Tuning a nanobody against a bacterial NTF2 family protein

The target is a bacterial protein of the nuclear transport factor 2 (NTF2) family. The site is a patch of helices and adjoining loops that mixes hydrophobic, polar and charged side chains. All structures and outcomes here are computational predictions, and none comes from an assay.

Target sequence: MASAVDLWHQCVENASLNPEMMTEDVVFHSPYVYTPIKGKINVSRYLEAAGMVFLNSNFRYIEEIIGDKQACLVFEVTINDLYVNGVDYLIWNDQQKLTEIRVFIRPFEALNEIKKFMVKYL

Starting nanobody sequence: EVQLVESGGRLVRTGGSLRLSCAASGFTFSSYIMGWFRQAPGKEREVVAAISATFGLTWHADFVKGRFTISRDNAKNTVYLQMNSLKPEDTAVYYCAASRLRWTPPSIDYWGQGTQVTVSS

Modelled complex:
Amino acid sequence: MASAVDLWHQCVENASLNPEMMTEDVVFHSPYVYTPIKGKINVSRYLEAAGMVFLNSNFRYIEEIIGDKQACLVFEVTINDLYVNGVDYLIWNDQQKLTEIRVFIRPFEALNEIKKFMVKYL
Amino acid sequence: EVQLVESGGRLVRTGGSLRLSCAASGFTFSSYIMGWFRQAPGKEREVVAAISATFGLTWHADFVKGRFTISRDNAKNTVYLQMNSLKPEDTAVYYCAASRLRWTPPSIDYWGQGTQVTVSS
Repeated sequence: MASAVDLWHQCVENASLNPEMMTEDVVFHSPYVYTPIKGKINVSRYLEAAGMVFLNSNFRYIEEIIGDKQACLVFEVTINDLYVNGVDYLIWNDQQKLTEIRVFIRPFEALNEIKKFMVKYL
Repeated sequence: EVQLVESGGRLVRTGGSLRLSCAASGFTFSSYIMGWFRQAPGKEREVVAAISATFGLTWHADFVKGRFTISRDNAKNTVYLQMNSLKPEDTAVYYCAASRLRWTPPSIDYWGQGTQVTVSS
């Protein structure tokens, strides 16, 4: 059984979703708005959109802290000469399926700029 | 055997339109990001547009935004590039590309052979 973190890395690197990586009722919390995105289809569409925003970029994970059923994956990327530093916070169940995803981004300039691209997918 | 076969490149005048097609075979088309790169003489190959596998979300480079539109037809295993308001600086060889990885040239899984687009003054 592939780990949730391994499946997540495959999704990010391939910009390709694995339908078995998330539960049907998965919840995603974006860094831009309070209201979460709920359900595998809606979250999958949002994640695919995020992949398109970082397309043709130097996105990479620089530090990973992996627990029993949760992980924090720290990333860096440069977009339009803006430094972006963020955390993908993942939570999964006993079947290695993601149940909750939260994303945090710094600095504020980067957060604000990426929101401009992401607003059409929210 | 994987094949990406571009068609539609030709000579057109400034302000004209073209539609490029890329027919794909030998892989699971619906699982790949599809898109277009271009290369003008003496320049590096650069990304023009891409379209995501599952939801058909599009990305266009700023230099073509508003003028070019990428689309895909998964039933026909074909990706298209509609090119409007063409300028002489759009003159290049246009390459179809497919990848499940990042969209830089070293990470592209499959390339087409290219189709020449020439835009005259």

Residues are numbered sequentially along each chain, with no antibody numbering scheme. Every mutation is in the nanobody, whose binding loops are called CDRs. Each variant is compared with the parent sequence, meaning the best design up to that point.

What does Trp103→Phe do in CDR3? Predicted binding is stronger. The tryptophan has no consistent partner, whereas the phenylalanine rests against target Leu55, and the two residues share a backbone hydrogen bond. The smaller ring probably lets the loops approach closely enough to pair. Phe103 joins the parent sequence.

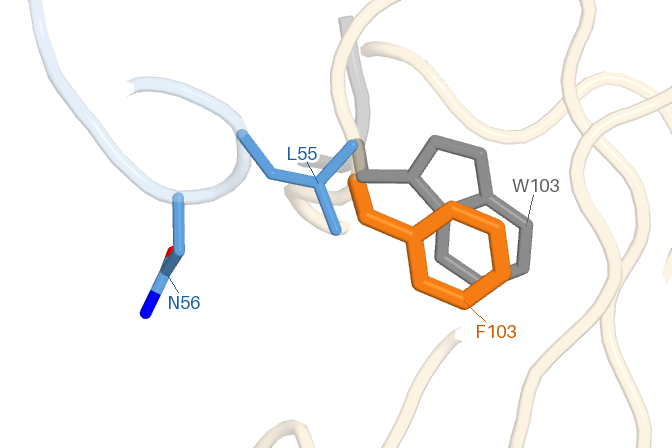
Trp103→Phe beside target Leu55 and Asn56, with the old side chain in gray, the new one in orange and target residues in blue. Throughout, dashed lines are the polar contacts of just the one model drawn; only those that persist from model to model count as bonds in the text.

What about Phe55→Asn in CDR2 together with Leu101→Gly in CDR3? Predicted binding is far weaker. In the parent, Phe55 lies against Ser44, Arg45 and Glu48 on a target helix, and Leu101 touches target Glu13. The variant cannot be placed reliably on the target. Both mutations remove hydrophobic surface, so either could be responsible.

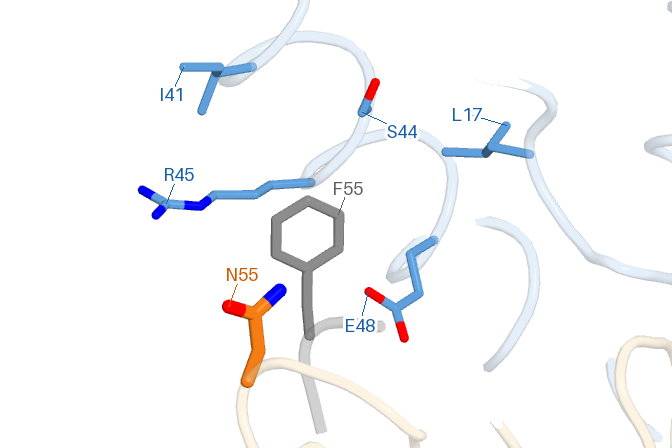
Phe55→Asn near target Ser44, Arg45 and Glu48.

How does Phe55→His fare alongside Arg102→Tyr in CDR3? The pair greatly weakens predicted binding, and no dependable pose emerges. Histidine keeps a ring but is smaller and more polar. Tyrosine replaces an arginine that contacts target Leu55 and Phe59 and hydrogen-bonds to the latter's backbone. The two effects cannot be separated.

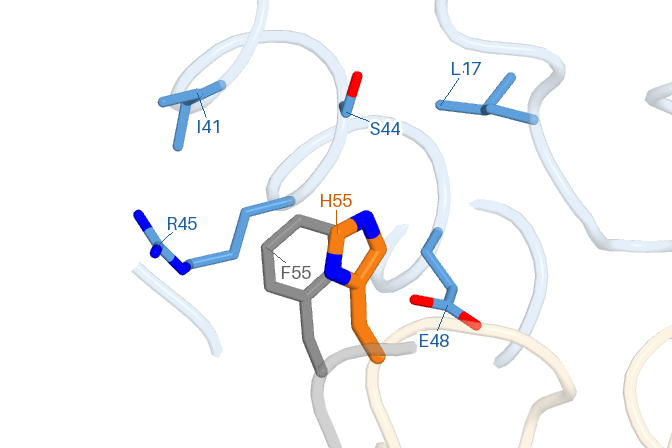
Phe55→His near target Ser44, Arg45 and Glu48.

What happens with Ala50→Phe and Ser52→Asp, both in CDR2? Binding is predicted to be much weaker, with an uncertain pose. The parent's Ser52 hydrogen-bonds to target Glu48, so aspartate could bring two negative charges together. Ala50 only grazes target Met52 and Leu55, but that need not mean there is room for a ring.

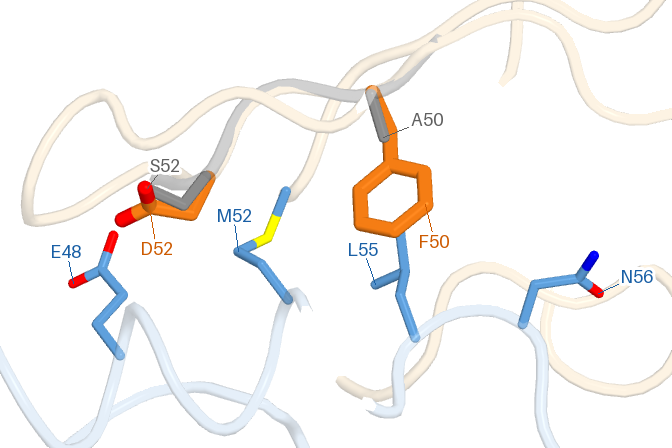
Ala50→Phe and Ser52→Asp laid onto the parent's pose, with target Glu48, Met52, Leu55 and Asn56.

And Phe55→Leu combined with Leu101→Val? Predicted binding is weaker, and the model settles on no clear arrangement. Both side chains stay hydrophobic but shrink, which might loosen their fit against the target's Glu48 helix and Glu13, respectively.

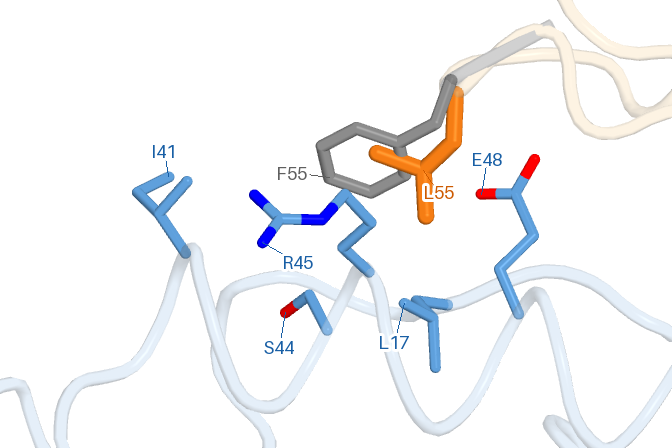
Phe55→Leu laid onto the parent's pose, with target Ser44, Arg45 and Glu48.

What does Phe55→Leu do alone? It makes predicted binding far weaker, again without a trustworthy pose. Leucine apparently cannot replace the flat ring against the target helix. Val101 may have softened the loss in the previous variant, though no contacts are available to explain how.

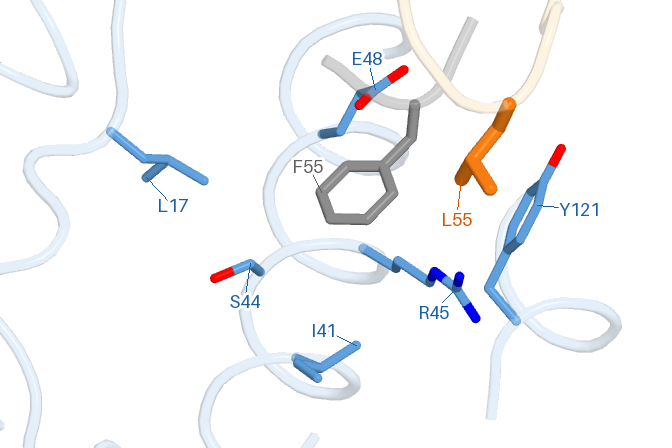
Phe55→Leu with target Ser44, Arg45, Glu48 and Tyr121.

How does Leu57→Ile in CDR2 compare? Predicted binding is stronger. Isoleucine keeps leucine's contacts with target Glu48, Ala49 and Tyr121 and adds target Met52 and Phe117. The two side chains are isomers, so the gain likely comes from shape, with a branch nearer the backbone fitting this largely hydrophobic patch more snugly. Ile57 is carried forward with Phe103.

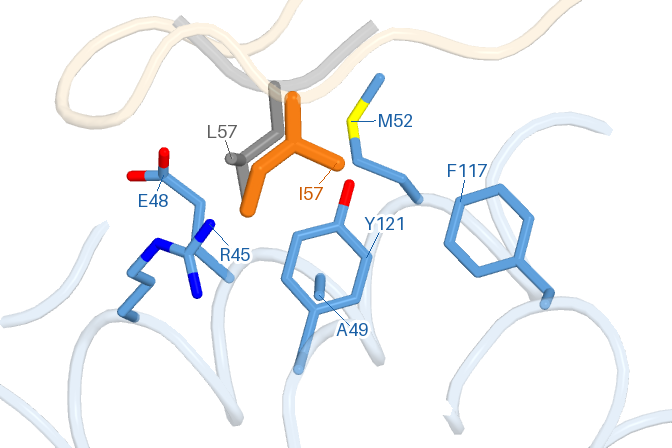
Leu57→Ile among target Glu48, Ala49, Met52, Phe117 and Tyr121.

What is the effect of Phe55→Met on this parent sequence? Predicted binding becomes much weaker. Methionine still touches target Arg45 and Glu48 and retains the backbone hydrogen bond to Glu48, but the contact with target Ser44 is gone. A flexible chain seems to cover the helix less well than a rigid ring.

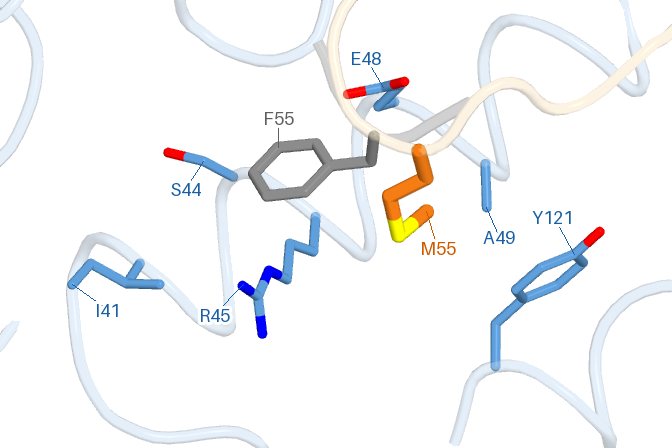
Phe55→Met with target Ser44, Arg45, Glu48 and Ala49.

What if Phe55→Met comes with Leu101→Phe? Predicted binding is far weaker, and the nanobody's placement is unresolved. The parent's Leu101 now lies against target Glu13 and Asn14. Since Phe55→Met causes a large loss alone, the result shows only that a ring at 101 does not make up for it.

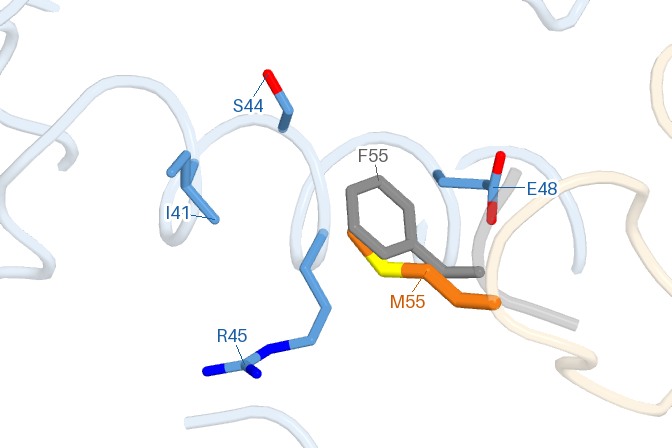
Phe55→Met with target Ile41, Ser44, Arg45 and Glu48.

How does the nanobody respond to Ser52→Met? Its predicted binding weakens sharply, leaving no reliable pose. The serine sits against target Glu48 and Met52 while hydrogen-bonding to the glutamate. Methionine has no hydroxyl and needs more room, so a lost bond and crowding are both plausible causes.

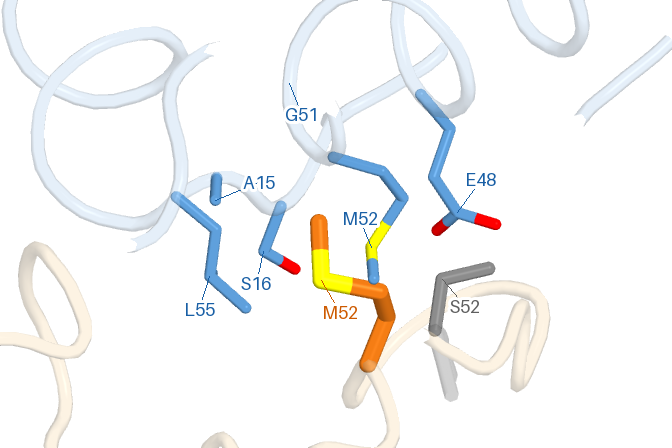
Ser52→Met near target Glu48, Gly51, Met52 and Leu55.

What comes of Ile57→Trp? Binding is predicted to be weaker. Tryptophan gains packing and a hydrogen bond to the backbone at target Arg45, but gives up target Met52 and Phe117. The new bond apparently does not repay the hydrophobic fit that is lost.

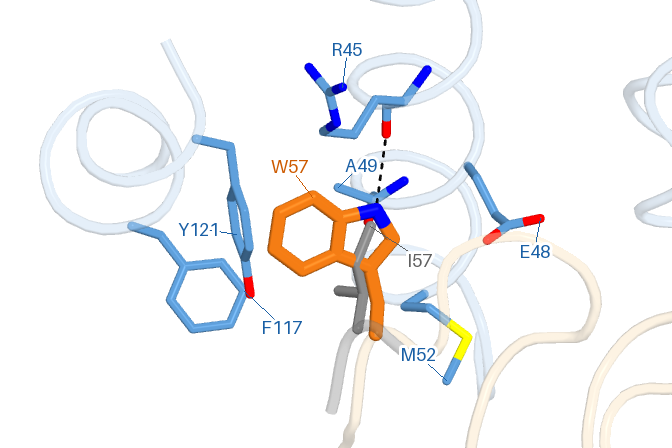
Ile57→Trp with target Arg45, Met52, Phe117 and Tyr121.

And Ile57→His? Here predicted binding is far weaker. Histidine also bonds to the backbone of target Arg45, and it keeps target Met52 while losing Phe117. Elsewhere, nanobody Ile33 and Arg102 lose their packing against target Leu55, and nanobody Arg100 loses its backbone hydrogen bond with target Ala15. A polar ring in this patch may shift the wider interface.

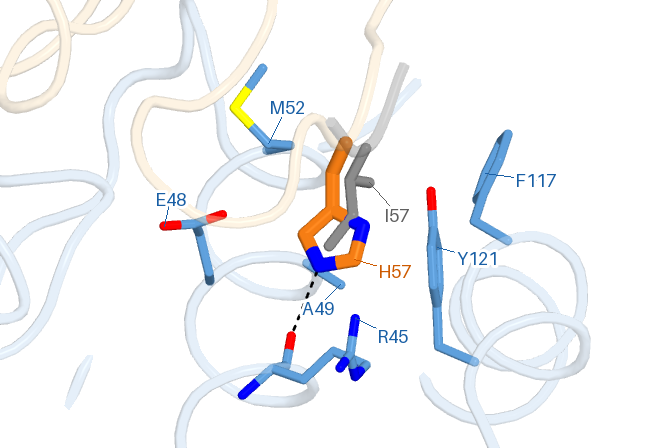
Ile57→His with target Arg45, Met52, Phe117 and Tyr121.

What does Trp59→Met change in CDR2? It weakens predicted binding. Tryptophan spans target Met52 and Leu55, whereas methionine touches target Met52 and Phe117. Nanobody Val47 loses target Asn56, and nanobody Arg102 trades packing against target Leu55 for a hydrogen bond to the backbone of target Ser57. The broad indole ring may help seat the nanobody against this loop.

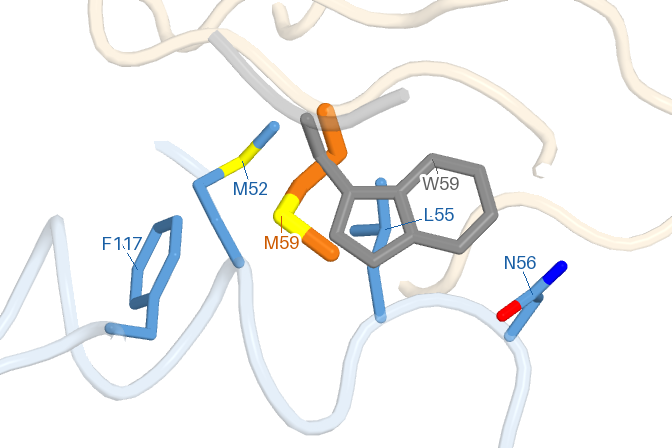
Trp59→Met with target Met52, Leu55, Asn56 and Phe117.

How does Arg102→Val turn out? Predicted binding is weaker. Arginine lies against target Leu55 and Phe59, while valine merely brushes target Phe54 and Leu55. It is probably too short to reach as far along the loop.

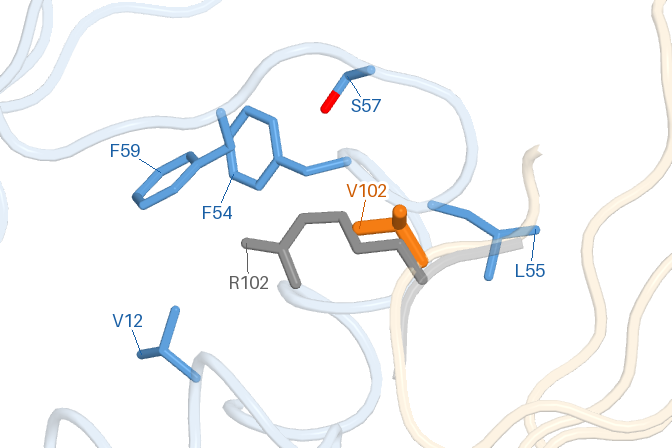
Arg102→Val near target Phe54, Leu55 and Phe59.

What about Arg100→Met with Leu101→Arg, side by side in CDR3? Predicted binding is stronger, and both mutations are kept. Met100 preserves the backbone hydrogen bond with target Ala15. Arg101 only skims target Glu13, Asn14 and Ala15, where leucine packed against the first two, and nanobody Arg102 stops packing against target Leu55. These contacts do not explain the gain. A positive charge nearer target Glu13 might help, but neither mutation is tested alone.

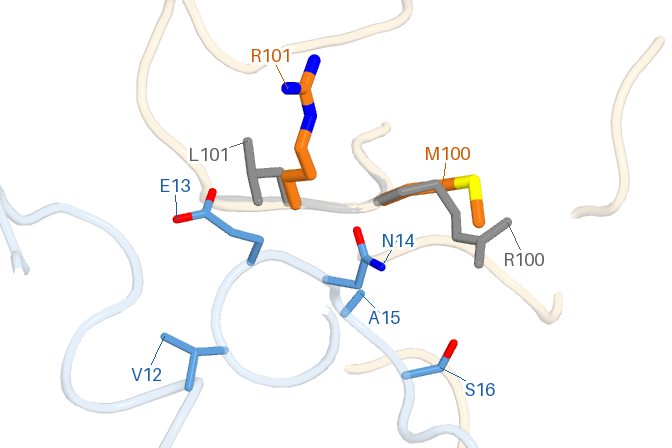
Arg100→Met and Leu101→Arg beside target Glu13, Asn14 and Ala15.

The best design overall carries Leu57→Ile, Arg100→Met, Leu101→Arg and Trp103→Phe. Its predicted binding is far stronger than the starting nanobody's, and its interface is modelled with moderate confidence.

Final sequence: EVQLVESGGRLVRTGGSLRLSCAASGFTFSSYIMGWFRQAPGKEREVVAAISATFGITWHADFVKGRFTISRDNAKNTVYLQMNSLKPEDTAVYYCAASMRRFTPPSIDYWGQGTQVTVSS

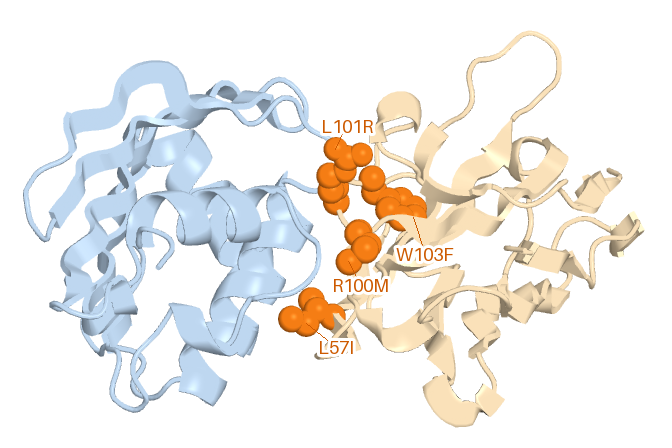
The whole final complex, with the target in pale blue, the nanobody in pale orange and the side chains that differ from the start as orange spheres.

Against this target's helices, the predictions favor a closely fitted CDR2. Nanobody Ser52 and Thr54 supply small polar groups that hydrogen-bond to target Glu48, and Phe55 lays a nonpolar ring along the same helix. Position 57 does best with compact, branched isoleucine reaching target Met52 and Phe117, and position 59 with a broad tryptophan.

Against the target's loops, they favor CDR3 backbone hydrogen bonds from position 100 to target Ala15 and from a phenylalanine at 103 to target Leu55, plus a long arginine at 102 reaching target Phe59. Nanobody Met100 and Arg101 are supported only as a pair.

The predictions argue against replacing the nanobody's Phe55, even with hydrophobic leucine or methionine, against bulk or possibly negative charge at 52, and against smaller side chains at 59 or 102. They also disfavor trading hydrophobic fit at 57 for an extra hydrogen bond.